Tuning a nanobody against a Peptidase M15A C-terminal domain-containing protein

A tryptophan set in a loop is the most distinctive residue of this site, offering a broad aromatic face on a surface that also carries lysines, histidines and a glutamate. The target is a Peptidase M15A C-terminal domain-containing protein, and the binder is a nanobody. All structures here, and every gain or loss in binding, are computed predictions that no measurement has confirmed.

Target sequence: MLLRDTANFKIVKFACQHCGALKLDLALLMLAQALREHFGEPLKVESGYRCPVHNKAVGGAENSRHLHGDAVDLHLLNKDRGNFQKLQKLYDTALALNPNGGVGLYDWGVHVDTRGEKARWDYRSDKYKEVMGKMDV

Starting nanobody: QVQLVESGGALVQPGGSLRLSCAASGFSVLFHNMRWYRQAPGKEREWVAGMEKFDGETSYEDSVKGRFTISRDDARNTVYLQMNSLKPEDTAVYYCNVYLSPHYWGQGTQVTVSS

This is the structural model for those sequences.
């Protein structure tokens, strides 16, 4: 299958924010599209591929999946910022669709990756954890 | 070093126009989702307008649609907010924003709409 835009995602949005280079795993793109469809509302690609320079600059881990082009940070839309119910729905959807990859939970949305093994983390602020409560990890 | 510097805030009469600028350094405005926020006294900071990385697709909060226009000049690495038909409720400090894990903000520029 050729790598091209999906119904809801332009592949250029996954390009490195430092150098503009694109590395994008097809399995990741398909996961992002499925997540959008099951979530039922638009999502923003904030970060996809990170070149080594950019990954270091943003404090990314040395083994970050963003370095491989098989990870994406999906943000809720600007108007949905602070909507705890939508964030919960997004996280639950990501867990259901990505049982064998990485899912990270943040105030802004989720990180998902196709690393081939389960990884879970919760980096929400204390405010969000207080309001939303416990999440499965 | 990431830096955002807003300018162009002023006192204007209702119905007036104003153009805000956000000069960015340490990253390319073309490659990043750029946003304008505003904060009125005693209120939460609220999103106003956004411009998508690369293709430049724009979005606006409902109360400013048709009156405000976000744009960017890639060569100057600068984002603008053209504000027309200003109302007293537009009075706020306006902030430019980029997310580079974490969010970065400028110092803000004051817009006051008053007779």
């Amino acid at each position: 299958m050729l790598l091209r835009d999906t119904a809801n995602f332009k592949i250029v949005k996954f390009a490195c924010q430092h150098c503009g280079a694109l590395k994008l795993d097809l399995a990741l793109l398909m996961l992002a599209q499925a997540l959008r469809e099951h979530f039922g509302e638009p999502l923003k690609v904030e970060s996809g591929y990170r070149c080594p320079v950019h990954n270091k600059a943003v404090g990314g881990a040395e083994n970050s999946r963003h370095l491989h082009g098989d990870a994406v940070d999906l943000h809720l839309l600007n108007k949905d910022r602070g909507n705890f119910q939508k964030l919960q729905k997004l996280y639950d959807t990501a867990l259901a669709l990505n049982p064998n990859g990485g899912v990270g939970l943040y105030d802004w949305g989720v990180h998902v990756d196709t690393r081939g093994e389960k990884a879970r983390w919760d980096y929400r602020s204390d405010k969000y954890k207080e309001v939303m409560g416990k999440m499965d990890v | 070093q990431v830096q955002l510097v807003e300018s162009g805030g002023a006192l204007v009469q209702p119905g007036g126009s104003l153009r805000l600028s956000c000069a960015a350094s340490g990253f390319s405005v073309l490659f990043h989702n750029m946003r304008w926020y505003r904060q009125a006294p005693g209120k939460e900071r609220e999103w106003v307008a956004g411009m998508e990385k690369f293709d430049g697709e724009t979005s606006y909060e409902d109360s400013v649609k048709g009156r405000f226009t976000i744009s960017r000049d890639d060569a100057r690495n600068t984002v603008y907010l053209q504000m027309n038909s200003l109302k007293p409720e537009d009075t706020a400090v306006y902030y430019c924003n980029v997310y580079l894990s974490p969010h970065y903000w400028g110092q803000g520029t004051q817009v006051t709409v008053s007779s």

Numbering is sequential along each chain, without an antibody scheme. In the starting model, the binder's CDR1 lies against the target loop from Gln17 to Gly20, CDR2 meets target Lys10, Lys13 and Lys44, and CDR3 reaches the tryptophan, target Trp108. Each round mutates the current lead, meaning the best binder so far.

Round 1 puts tryptophan in place of Glu52, leucine in place of Phe54 and valine in place of Ser59 in CDR2, plus phenylalanine in place of Ser101 in CDR3. The set is expected to reduce affinity sharply. Glu52 had formed salt bridges with target Lys13 and Lys44, which tryptophan cannot do. The variant has no reliable pose, however, and no single mutation can be blamed.

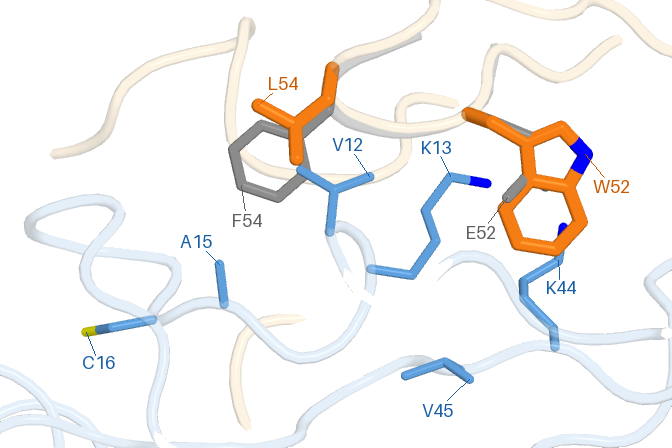
Tryptophan in place of Glu52 and leucine in place of Phe54, overlaid on the earlier pose, with old side chains gray, new ones orange and target residues such as Lys13 and Lys44 blue. Here and below, any dashes link polar atoms that lie close in one sampled model; the text counts only contacts that most of the models share.

Round 2 tries valine in place of Phe54, glycine in place of Asp55, histidine in place of Tyr99 and tyrosine in place of Leu100. It is predicted to be very harmful, and no dependable complex emerges. Possible costs include Phe54's packing against target Val12, Lys13 and Ala15, and Asp55's salt bridges to target Lys10 and Lys13.

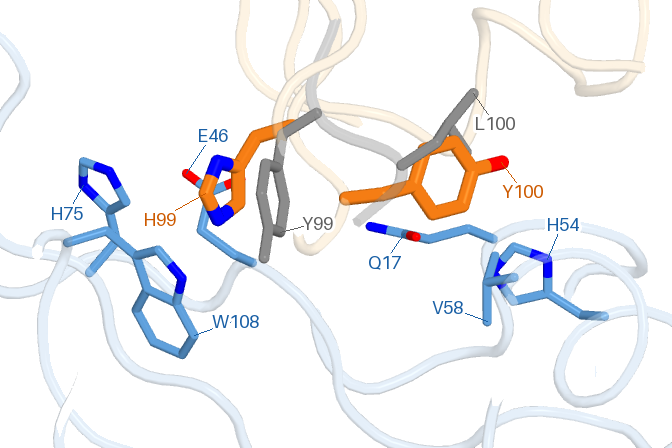
Histidine in place of Tyr99 and tyrosine in place of Leu100, with target Glu46, His54, Val58 and Trp108.

Round 3 takes tyrosine in place of Leu100 alone, which is expected to enhance affinity. Leucine only grazes target His54 and Val58, whereas the larger ring rests against both, probably covering that helical patch better. This mutation is therefore unlikely to explain the previous loss, and Tyr100 joins the current lead.

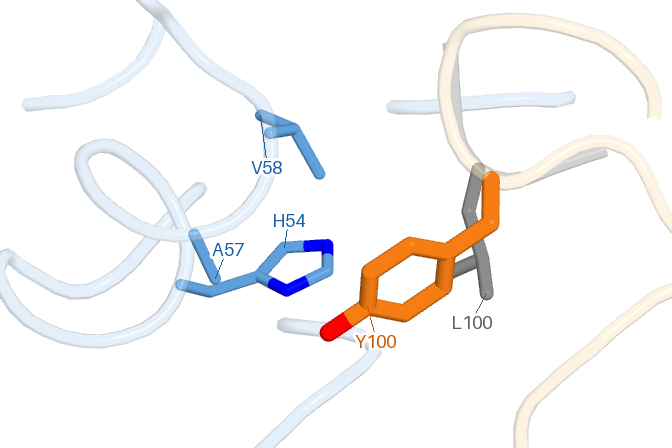
Tyrosine in place of Leu100, with target His54, Ala57 and Val58.

Round 4 combines tyrosine in place of Phe31, threonine in place of His32, tyrosine in place of Lys53 and tryptophan in place of Phe54. Predicted affinity drops steeply. Lys53 had hydrogen-bonded to the target backbone at Lys13, Val45 and Glu46. Two bulkier neighbours may crowd CDR2, but the model is too uncertain to show it.

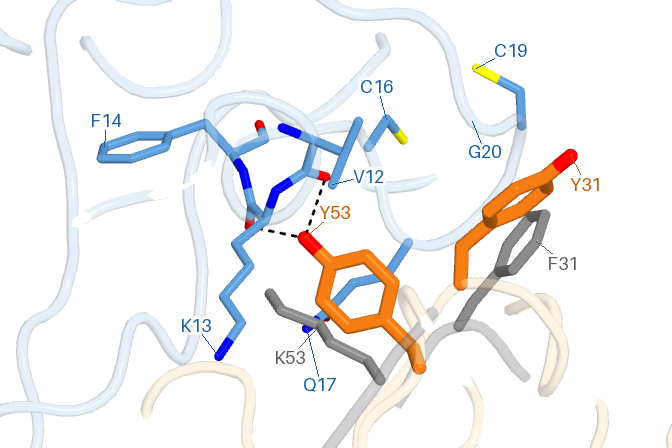
Tyrosine in place of both Phe31 and Lys53, with target Lys13, Gln17 and Cys19.

Round 5, arginine in place of Tyr99, is predicted to be strongly harmful. The tyrosine lies against target Glu46, His75 and Trp108 and hydrogen-bonds to the last. Arginine keeps the first two contacts, loses Trp108 and brings a positive charge near target Arg81, so repulsion is a plausible cause.

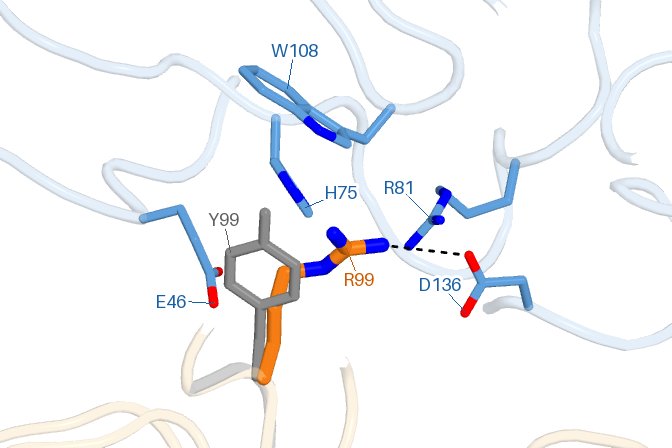
Arginine in place of Tyr99, with target Glu46, His75, Arg81 and Trp108.

Round 6 puts threonine in place of both Ser59 and Tyr100, and is expected to reduce affinity. Position 59 only brushes target Asn78 either way. The short Thr100 loses target His54 and scarcely reaches Val58, which suggests that the missing ring is the larger cost.

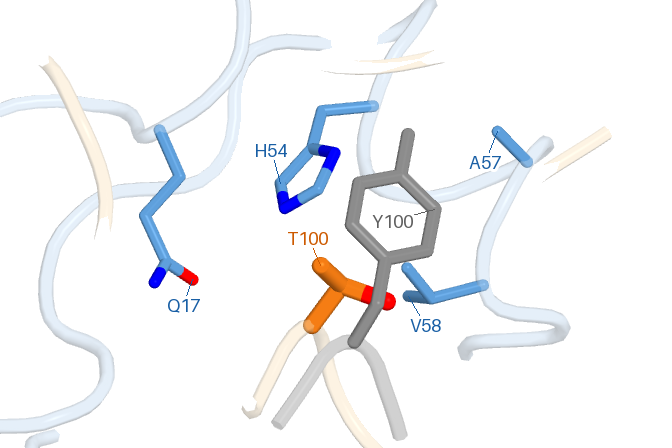
Threonine in place of Tyr100, with target His54, Ala57 and Val58.

Round 7 brings threonine in place of Asn33, lysine in place of Gly50, tyrosine in place of Glu52 and phenylalanine in place of Ser101. A large loss of affinity is expected, and the binder cannot be placed reliably. Asn33 had hydrogen-bonded to target Glu46. Removing an acid while adding a lysine may also suit this lysine-rich surface poorly.

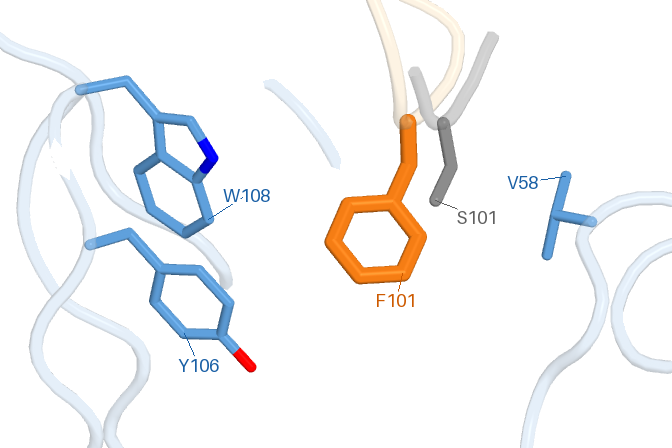
Phenylalanine in place of Ser101, overlaid on the earlier pose, with target Val58, Tyr106 and Trp108.

Round 8 has arginine in place of Lys53, glycine in place of Phe54, asparagine in place of Tyr99 and leucine in place of Ser101. Together they are predicted to be very harmful. Two rings disappear, one from beside target Val12 and one from beside target Trp108, though without a trustworthy pose the cause stays open.

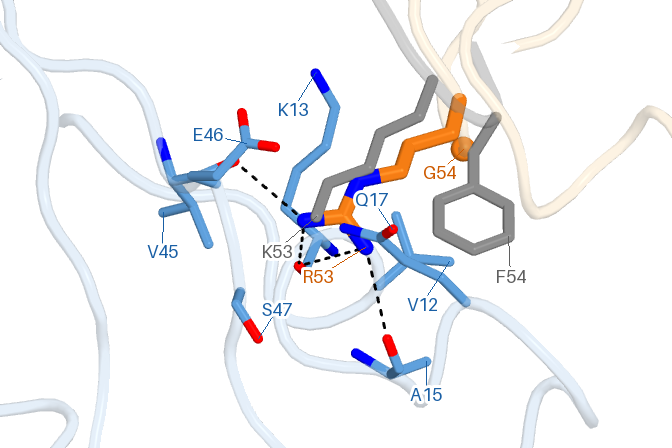
Arginine in place of Lys53 and glycine in place of Phe54, with target Val12, Lys13 and Glu46.

Round 9 tests phenylalanine in place of Glu52, which is expected to reduce affinity greatly. This one mutation is enough to leave the binder without a credible pose. The likely reason is that a bulky, uncharged ring cannot replace a carboxylate bridging target Lys13 and Lys44, a problem that may also contribute in rounds 1 and 7.

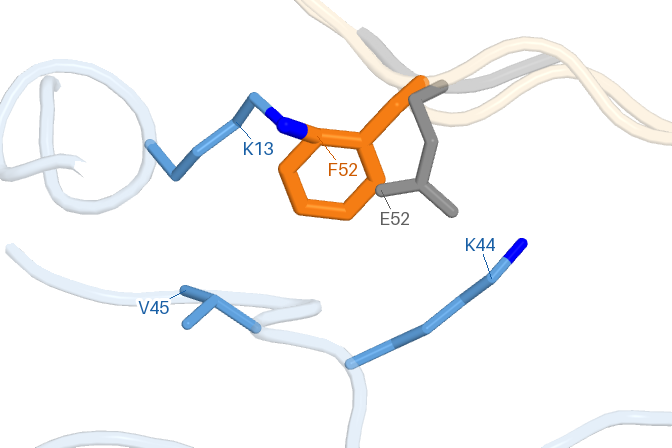
Phenylalanine in place of Glu52, with target Lys13, Lys44 and Val45.

Round 10 pairs tyrosine in place of Phe31 with threonine in place of His32, and is predicted to be helpful. Tyr31 keeps the ring contacts along target Gln17 to Gly20, while Thr32 hydrogen-bonds to target Gln17 where histidine had leaned on it. Binder Ser28 and Tyr99 also gain backbone hydrogen bonds with that glutamine, so better polar pairing may explain the gain. Both mutations enter the current lead.

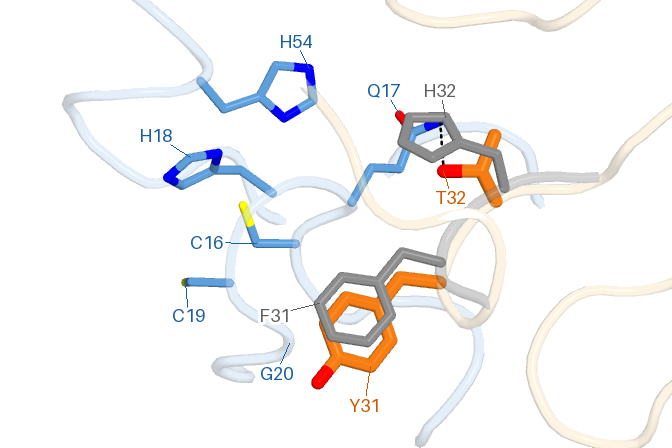
Tyrosine in place of Phe31 and threonine in place of His32, with target Cys16 to Gly20.

Round 11, glutamine in place of Tyr99, is predicted to be harmless, with about the same affinity. Glutamine still touches target Glu46 and Trp108 but gives up target Ser47, Asp73 and His75. The ring thus seems dispensable, and arginine's trouble more likely lies in its charge or its loss of target Trp108. The current lead keeps Tyr99.

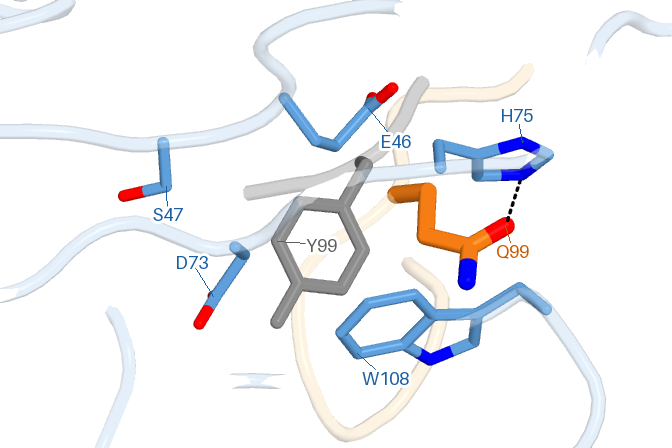
Glutamine in place of Tyr99, with target Glu46, Asp73, His75 and Trp108.

Round 12 introduces glycine in place of Ser28, alanine in place of Tyr31, isoleucine in place of Thr32 and asparagine in place of Glu52. Affinity is expected to fall sharply, and no convincing complex forms. The CDR1 ring, Thr32's hydroxyl beside target Gln17 and the charge facing the target lysines all go at once, so their effects cannot be separated.

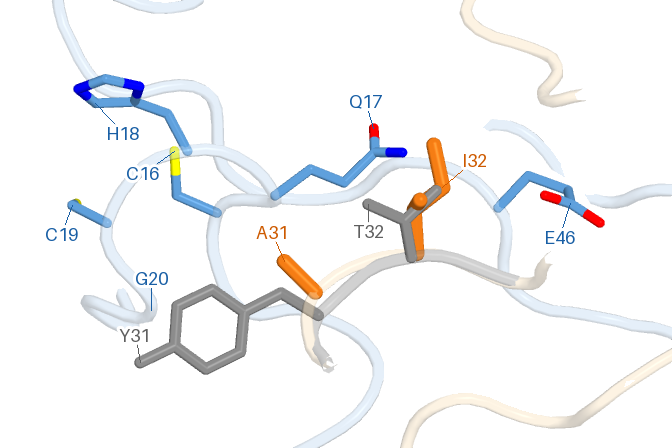
Alanine in place of Tyr31 and isoleucine in place of Thr32, overlaid on the earlier pose, with target Cys16 to Gly20.

Round 13 uses leucine in place of Glu52 and tryptophan in place of Tyr100, a pair predicted to be harmful. Leucine touches target Lys44 but forfeits both salt bridges. Tryptophan still covers target His54 and Val58 and hydrogen-bonds to target Gln17, while binder Thr32 loses its own bond there. The missing charge is the likelier cause, although tryptophan is not tested alone.

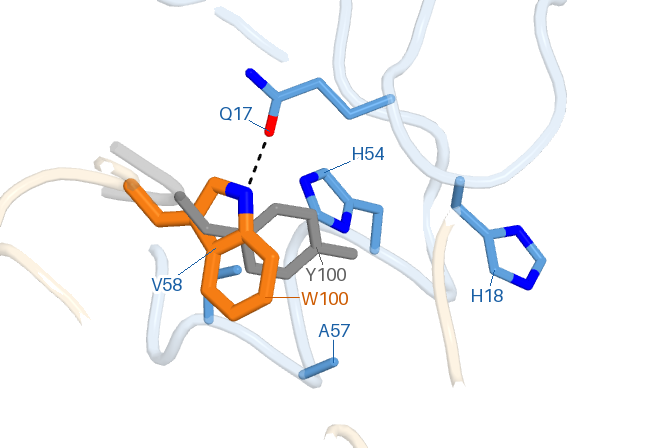
Tryptophan in place of Tyr100, with target Gln17, His54 and Val58.

Round 14 puts threonine in place of Ser28, histidine in place of Thr32, glycine in place of Lys53 and phenylalanine in place of His103. The combination is expected to enhance affinity. In CDR3, His103 had touched target His75, whereas Phe103 lies against target Arg81 and Trp108, both good partners for an aromatic ring. Positions 28 and 32 lose their hydrogen bonds to target Gln17, though His32 still touches it and binder Tyr31 gains a backbone bond to it. Gly53 gives up the lysine's bonds to the target backbone. The new packing may outweigh these losses, but no mutation is isolated, and all four pass into the current lead.

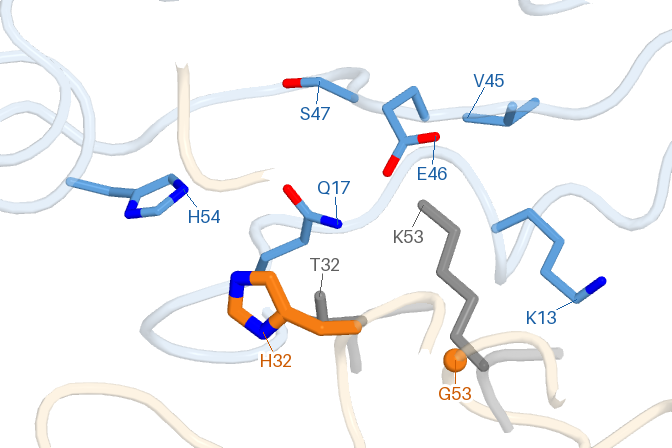
Glycine in place of Lys53 and histidine in place of Thr32, with target Lys13, Gln17, Val45 and Glu46.

Round 15 tries leucine in place of Val29 and valine in place of Phe54, and is predicted to be very harmful. Position 29 in CDR1 makes no lasting target contact in either form. Phe54 spans target Val12, Lys13 and Ala15, while valine reaches only the first, so lost coverage is the probable explanation. Neither mutation is kept.

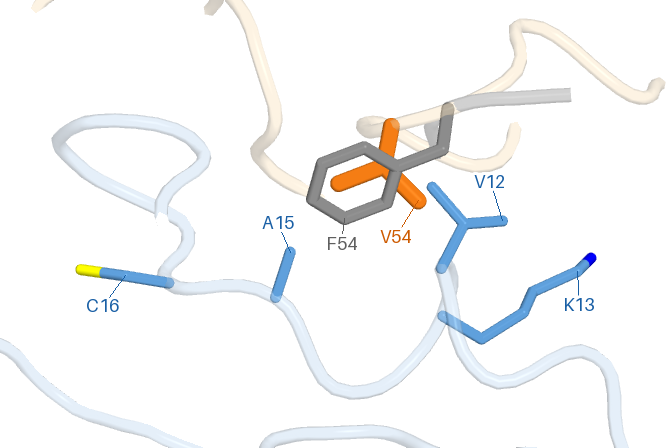
Valine in place of Phe54, with target Val12, Lys13 and Ala15.

The best design comes from round 14 and is predicted to bind far better than the start. It carries Thr28, Tyr31, Gly53, Tyr100 and Phe103, with position 32 back at its original histidine.

Final nanobody: QVQLVESGGALVQPGGSLRLSCAASGFTVLYHNMRWYRQAPGKEREWVAGMEGFDGETSYEDSVKGRFTISRDDARNTVYLQMNSLKPEDTAVYYCNVYYSPFYWGQGTQVTVSS

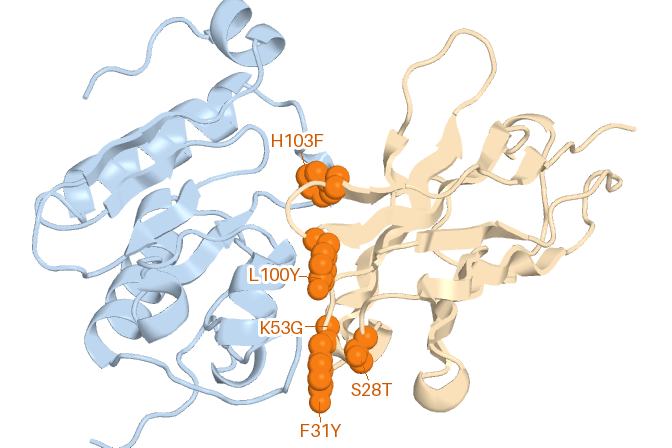
The whole final complex, with the target pale blue, the binder pale orange and side chains that differ from the start as orange spheres.

The predictions favor an acidic CDR2 facing target Lys10, Lys13 and Lys44. Binder Glu52 has the clearest support, and Asp55 and Glu57 add salt bridges in the final model, while binder Arg35 pairs with target Glu46. Around these charges, the favored binder places aromatic rings: position 31 on the target's Gln17 loop, 54 across target Val12, Lys13 and Ala15, 100 on target His54 and Val58, and 103 against target Arg81 and Trp108. Of those, only Tyr100 is supported by a mutation tested alone.

Binder position 99 accepts neutral tyrosine or glutamine, and Lys53 can be given up, at least alongside the other mutations of round 14. The predictions argue against a hydrophobic residue at 52, arginine at 99 and, less directly, small side chains at 54 or 100.